Biochemist: The target is an adenylate cyclase from Lishizhenia, possibly just one domain, and the design is a 63-residue minibinder.

Target: MGKEIERKFLVDKAKWETFKKDLKAEKVQMIQAYIGRTALQTSPVRIKSKAGKESAYFTIKGNTKGITRSEFEYEIPVADAKAMIAEFCSKHIDKVRFTFDFQGTTWEVDEFTSPKAGLILAEVELKTENEEVEYPDFITQDVSTDPQYFNVNML

Starting design: MTEKQRKIAARMKARVRKEVRKKGLSKNALIPLNILVEIFVENNFSEEDIRKLFKFFLKIVKR

The two are predicted to dock like this:
């Protein structure tokens, strides 16, 4: 069992493309689908592709308090993830995730391919809810609590 | 959730608690498993589909 503490942001596309030019980031293709949800809880299945190698995860996300959320994540066989998506999921998200360190904090920038093609969102993982972090210049509006930018609501 | 769904969820949580004890799993496994029960019931998964998913998830939370 773990806790996820993060902030989510909109991104200035031109500034992000400039920042990305010299960036040494981990780049991962992701397929993400949901076996179901309640208003506050989700159960994503994810398949990650990096350099032709696939891995898959099943995650249970509990209710959110502020920017903190209970998270239970399990690595699962890729074949099982594909079967779950085929049998129980009608739609999925396709995106590319860039992960990098910026001045001591871990950032993830998601470039959505489908649905919502062209959308770019940034997330920062925090050690505590009140952690002060340095923001890259491409960060614009904090949308951490805006439901329209929750992954589950993009489908 | 409807009242009917809440009753189904309560019954299924009782089953999950019994299986966790029977298989010697940590009581902490109940937290994610009970969340899954709420999700499956709210989404009106069939009893057969719920059994398939739970057989899998009991195995993965065992570790």
């Amino acid at each position: 069992m773990g806790k996820e503490i993060e902030r989510k942001f909109l991104v200035d596309k031109a500034k992000w493309e400039t920042f990305k030019k010299d960036l040494k980031a981990e780049k991962v293709q992701m397929i993400q689908a949901y076996i179901g949800r309640t208003a506050l809880q989700t159960s994503p299945v994810r398949i990650k592709s990096k350099a032709g190698k696939e891995s898959a995860y099943f995650t249970i996300k509990g209710n959110t308090k502020g920017i903190t959320r209970s998270e239970f994540e399990y690595e699962i066989p890729v074949a099982d993830a594909k079967a779950m998506i085929a049998e129980f999921c009608s739609k999925h998200i396709d995106k590319v995730r860039f992960t990098f360190d910026f001045q001591g904090t871990t950032w993830e920038v998601d470039e959505f391919t489908s649905p919502k093609a062209g959308l770019i969102l940034a997330e920062v993982e925090l050690k505590t809810e009140n952690e002060e972090v340095e923001y890259p210049d491409f960060i614009t509006q904090d949308v951490s609590t805006d439901p329209q930018y929750f992954n589950v609501n993009m489908l | 959730m409807t009242e009917k769904q809440r009753k189904i969820a309560a019954r299924m949580k009782a089953r999950v608690r019994k299986e966790v004890r029977k298989k010697g799993l940590s009581k902490n496994a109940l937290i994610p498993l009970n969340i899954l029960v709420e999700i499956f019931v709210e989404n009106n998964f069939s009893e057969e589909d719920i059994r398939k998913l739970f057989k899998f998830f009991l195995k993965i939370v065992k570790r």

How does it sit?

Structural biologist: Binder helix 2 lies across the target's strands and the loop around Thr38. Helix 3 covers the target's Phe58, Tyr74, Ile76, Met84 and Phe88. Every structure and every shift in binding here is computed, with no measurement to confirm it.

Biochemist: Take aspartate in place of Arg51 and tyrosine in place of Phe56, in binder helix 3. Arg51 has no stable contact, while Phe56 touches the target's Ile76, Asp80 and Met84.

Structural biologist: Predicted binding is stronger, and this mutant becomes the baseline. Tyr56 keeps that packing and hydrogen-bonds to the target's Asp80. Its hydroxyl plausibly helps, though Asp51, still out of contact, may contribute.

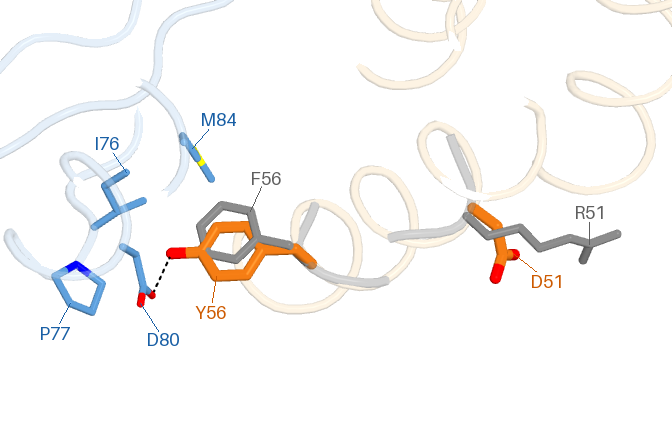
Tyrosine in place of Phe56 (orange new, gray old) by target Ile76, Asp80 and Met84 (blue), with aspartate in place of Arg51. The close-ups each come from a single predicted structure, whose polar contacts are dashed; the text counts only contacts that most of the models share.

Biochemist: What about methionine in place of that Tyr56, with phenylalanine in place of Pro32, which rests on the target's Phe72 from helix 2?

Structural biologist: A large predicted loss, with no reliable placement for the binder. Losing the tyrosine ring or adding bulk at 32 could be responsible.

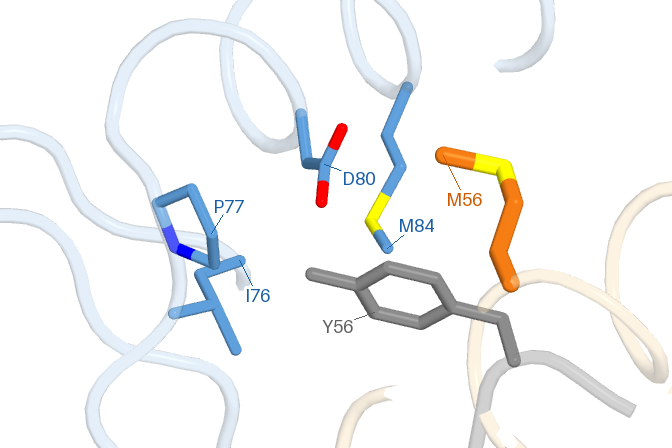
Methionine in place of Tyr56, near target Ile76, Asp80 and Met84.

Biochemist: And leucine in place of both Phe40 and Ile60? The first grazes the target's Ile35; the second meets its Tyr74 and Ile76.

Structural biologist: Predicted affinity is higher, so both edits join the baseline. Leu40 remains marginal, while Leu60 also reaches the target's Phe58. Leucine may fit this hydrophobic patch better, and generally suits helices, but neither edit is isolated.

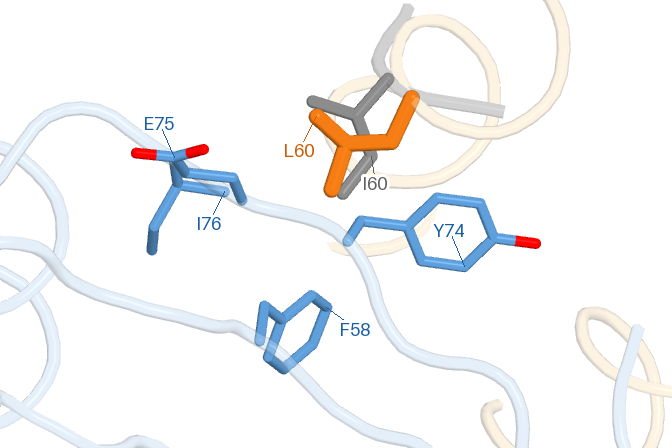
Leucine in place of Ile60, near target Phe58, Tyr74 and Ile76.

Biochemist: At those same sites, tyrosine in place of Leu40 and serine in place of Leu60?

Structural biologist: Predicted binding weakens. Tyr40 settles against the target's Ile35, but Ser60 leaves its Phe58 and Tyr74 and only brushes Glu75, Ile76 and Pro77. Serine is probably too small and polar here.

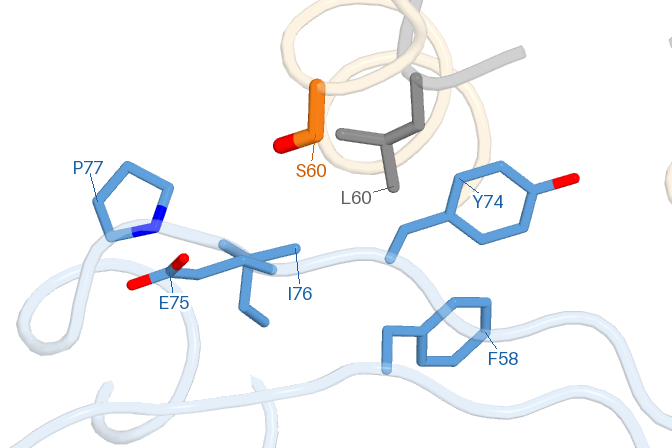
Serine in place of Leu60, near target Phe58, Tyr74 and Ile76.

Biochemist: Suppose lysine goes in place of both Glu42, against the target's Thr38, and Leu53, against its Phe88.

Structural biologist: Predicted affinity is far lower, and no dependable complex emerges. Burying a charge at 53 is a likely cost, although the charge reversal at 42 may matter too.

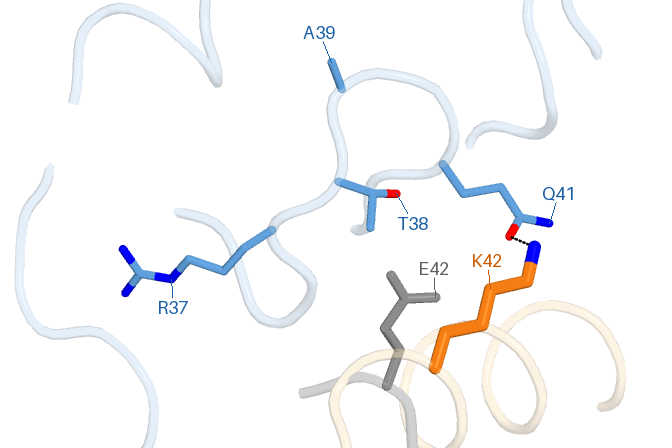
Lysine in place of Glu42, near target Arg37 and Thr38.

Biochemist: How about lysine in place of Ala10, away from the interface in helix 1, and tryptophan in place of Phe45, a loop residue on the target's Ile35 and Phe88?

Structural biologist: The predicted loss is large. Lys10 finds no partner and Trp45 keeps both, but binder Glu38 loses its hydrogen bond to the target's Gln41. The bigger ring may shift the binder, though the contacts hardly explain so steep a drop.

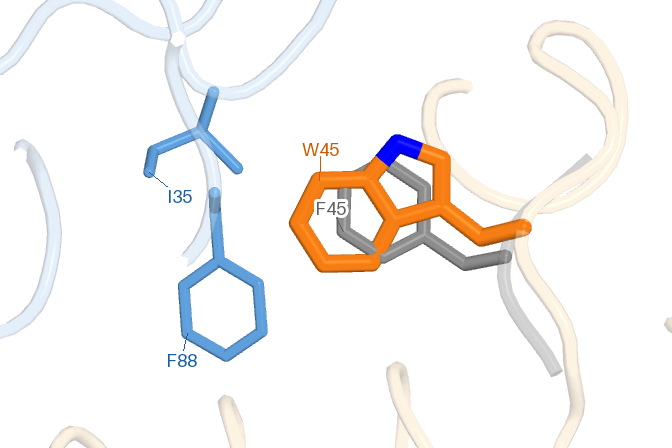
Tryptophan in place of Phe45, near target Ile35 and Phe88.

Biochemist: Then leucine in place of Pro32, on the target's Phe72, and tyrosine in place of Glu38, bonded to its Gln41?

Structural biologist: Weaker predicted binding. Leu32 extends to the target's Ile60 and Tyr74, while Tyr38 trades the hydrogen bond for packing on its Thr38. Binder Leu36 and Phe57 both leave the target's Ile60, so the new packing may just displace the old.

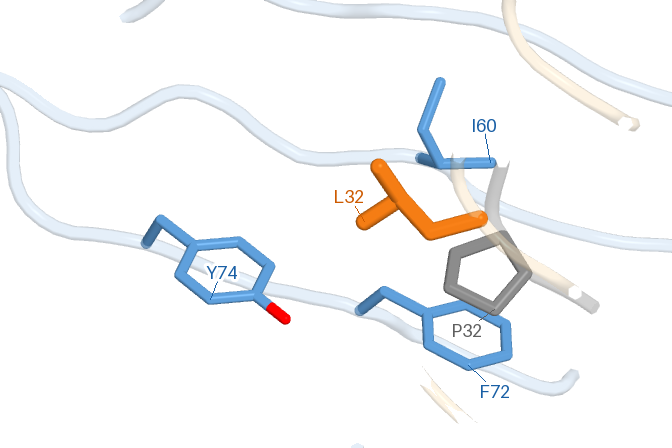
Leucine in place of Pro32, near target Ile60, Phe72 and Tyr74.

Biochemist: Consider alanine in place of Glu42, on the target's Thr38, and isoleucine in place of Leu60, on its Phe58, Tyr74 and Ile76.

Structural biologist: That is a predicted loss. Ala42 scarcely reaches its partner. Ile60 keeps all three, but binder Tyr56 loses the target's Ile76 and Asp80, suggesting that shape at 60 affects its neighbor.

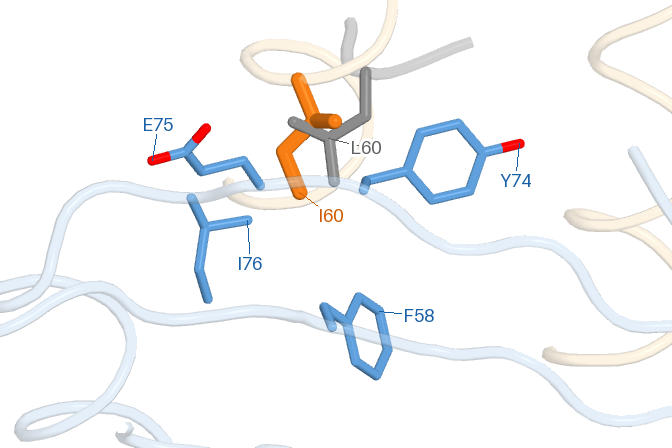
Isoleucine in place of Leu60, near target Phe58, Tyr74 and Ile76.

Biochemist: And methionine in place of Leu60, with aspartate in place of binder Ile35, which lies in helix 2 against the target's Gln41 and Ile60?

Structural biologist: Predicted affinity falls. Asp35 hydrogen-bonds to the target's Gln41 but leaves its Ile60, probably a poor exchange. Met60 keeps leucine's partners, while binder Tyr56 again loses its hydrogen bond.

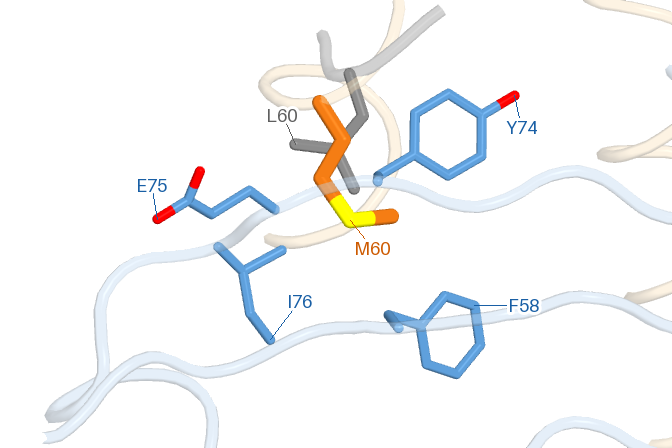
Methionine in place of Leu60, near target Phe58, Tyr74 and Ile76.

Biochemist: Ile39, in binder helix 2, nestles among the target's Gly36, Arg37, Gln41, Thr42 and Ser43. What of methionine in place of Ile39, plus isoleucine in place of Leu60?

Structural biologist: Binding is predicted to be weaker. Met39 adds the target's Thr38, but Ile60 misses its Phe58, and binder Glu38 loses its hydrogen bond. The longer side chain may unsettle the fit, or the edit at 60 may be responsible.

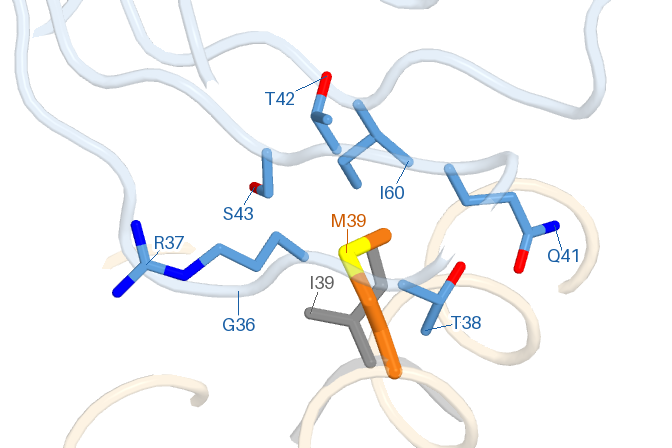
Methionine in place of Ile39, near target Gly36, Thr38 and Gln41.

Biochemist: What about tyrosine in place of Ile39, and glutamate in place of Phe45, the ring on the target's Ile35 and Phe88?

Structural biologist: Much lower predicted affinity. Tyr39 and Glu45 hydrogen-bond to the target backbone at Ile35 and Arg37, respectively, but Glu45 abandons both hydrophobic partners. The new bonds probably cannot repay that packing.

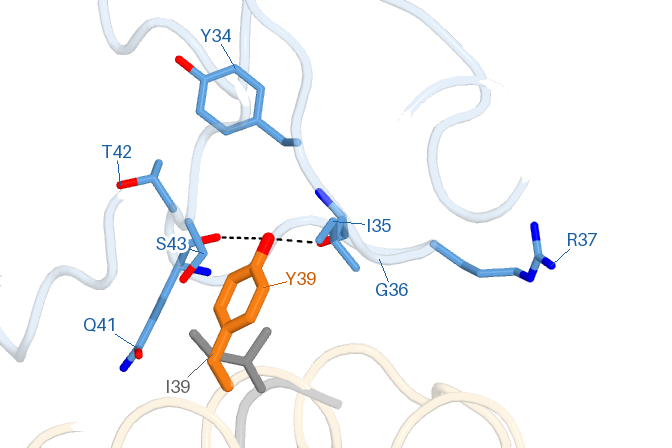
Tyrosine in place of Ile39, near target Ile35, Gln41 and Ser43.

Biochemist: Take glutamine in place of binder Ile35, on the target's Gln41 and Ile60, and asparagine in place of Glu42, on its Thr38.

Structural biologist: The mutant shows a predicted loss. Asn42 keeps its contact, but Gln35 only skims the surface. As with aspartate, a polar group seems a poor substitute for isoleucine there.

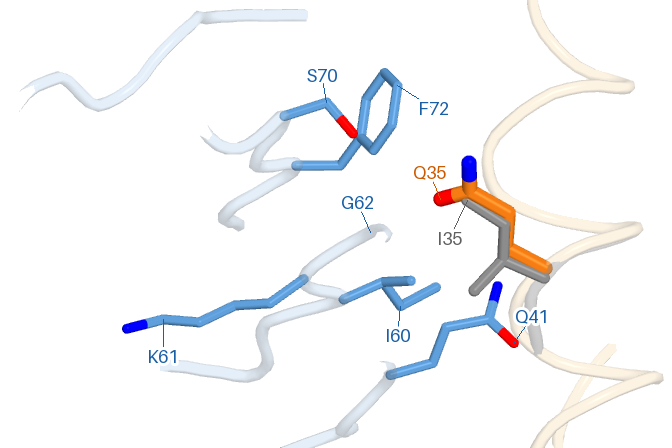
Glutamine in place of Ile35, near target Gln41, Ile60 and Phe72.

Biochemist: Asparagine in place of Leu53, on the target's Phe88, and glutamine in place of Tyr56, on its Ile76, Asp80 and Met84?

Structural biologist: Predicted binding is far weaker, and the binder's position becomes uncertain. Both edits strip hydrophobic surface from helix 3, which likely undermines its grip.

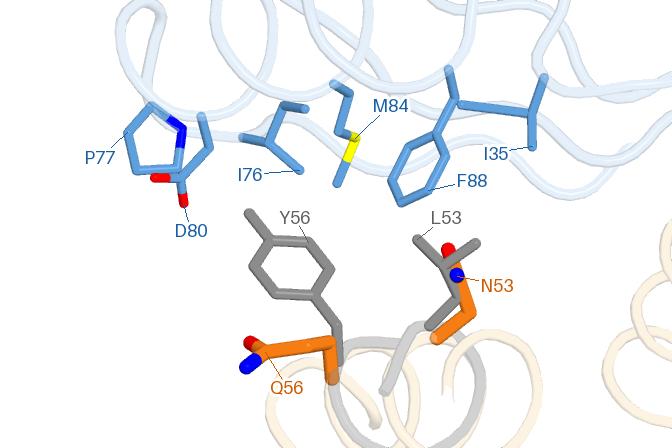
Glutamine in place of Tyr56 and asparagine in place of Leu53, overlaid on the baseline pose near target Asp80, Met84 and Phe88.

Biochemist: And isoleucine in place of Tyr56, with methionine in place of Leu60, its neighbor on the target's Ile76?

Structural biologist: Predicted affinity is lower. Met60 retains its contacts, but Ile56 touches only the target's Met84. It apparently lacks tyrosine's reach, and has no hydroxyl to offer.

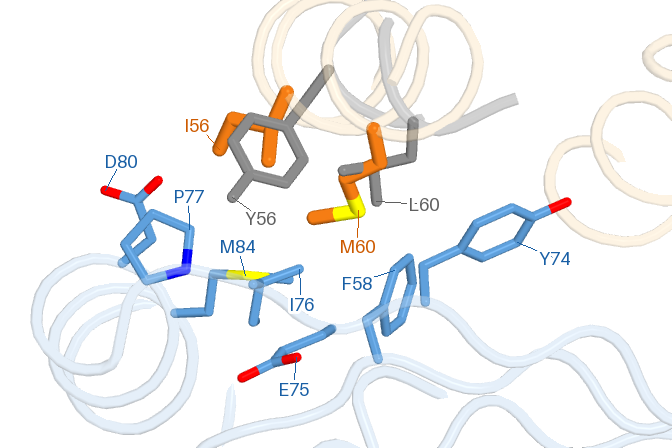
Isoleucine in place of Tyr56 and methionine in place of Leu60, near target Ile76, Asp80 and Met84.

Biochemist: At that same pair, glutamate in place of Tyr56 and aspartate in place of Leu60?

Structural biologist: A steep predicted loss, without a trustworthy pose. The carboxylates would face a hydrophobic patch and probably repel the target's Asp80.

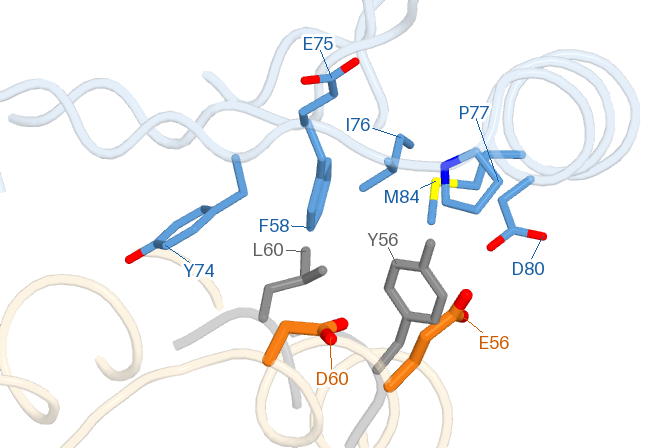
Glutamate in place of Tyr56 and aspartate in place of Leu60, overlaid on the baseline pose near target Tyr74, Ile76 and Asp80.

Biochemist: How about valine in place of Ala9, out of contact in helix 1, and glutamate in place of Ile31, on the target's Phe72 in helix 2?

Structural biologist: A predicted gain, and both edits enter the baseline. Glu31 still lies against the target's Phe72 and adds a hydrogen bond to its Ser70, so it seems to serve both neighbors. Val9 stays clear of the target, though it could act indirectly.

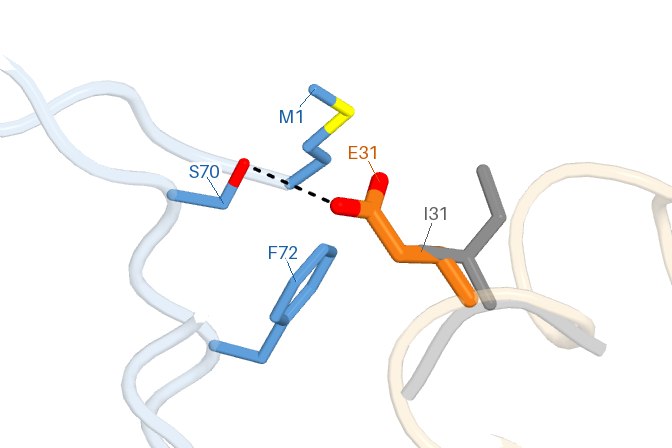
Glutamate in place of Ile31, near target Ser70 and Phe72.

Biochemist: And isoleucine in place of Leu25, a loop residue with no lasting contact, plus valine in place of Glu42, on the target's Thr38?

Structural biologist: Predicted binding is essentially unchanged, and the baseline stays. Ile25 remains out of contact and Val42 keeps the same partner, so charge at 42 seems dispensable.

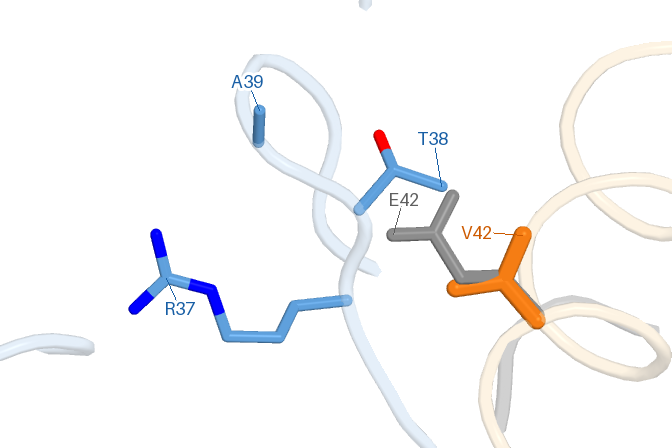
Valine in place of Glu42, near target Arg37 and Thr38.

Biochemist: Which design comes out best?

Structural biologist: The one carrying Val9, Glu31, Leu40, Asp51, Tyr56 and Leu60. Its predicted binding is far stronger than the starting design's, and its interface is confidently modelled.

Final design: MTEKQRKIVARMKARVRKEVRKKGLSKNALEPLNILVEILVENNFSEEDIDKLFKYFLKLVKR

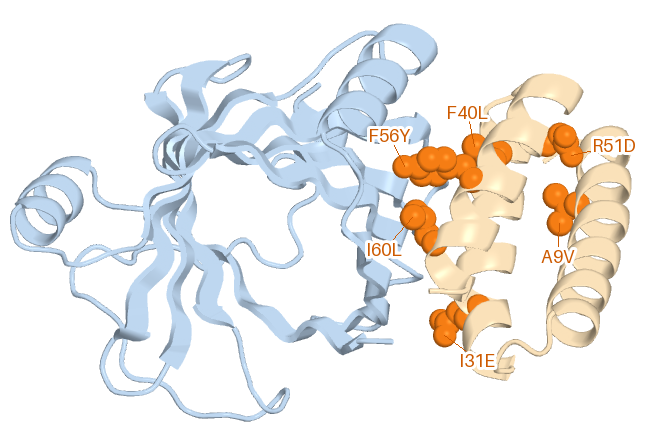
The final complex, with the target pale blue, the binder pale orange and the changed side chains as orange spheres.

Biochemist: So what does this target want?

Structural biologist: The predictions favor a hydrophobic binder face: isoleucine at 35 and 39 against the target's strands and loop, phenylalanine at 45 and leucine at 53 on its Phe88, and leucine at 60 on its Phe58, Tyr74 and Ile76. They favor polar groups that add a hydrogen bond while preserving packing, as binder Tyr56 does with the target's Asp80 and Glu31 with its Ser70. Binder Glu38 seems worth keeping for the target's Gln41, while 42 tolerates valine.

They disfavor polar or charged replacements at binder positions 35, 45, 53 and 60, extra bulk at 32, 39 and 45, and losing the ring at 56. Since the edits come in pairs, each single-position preference remains an inference.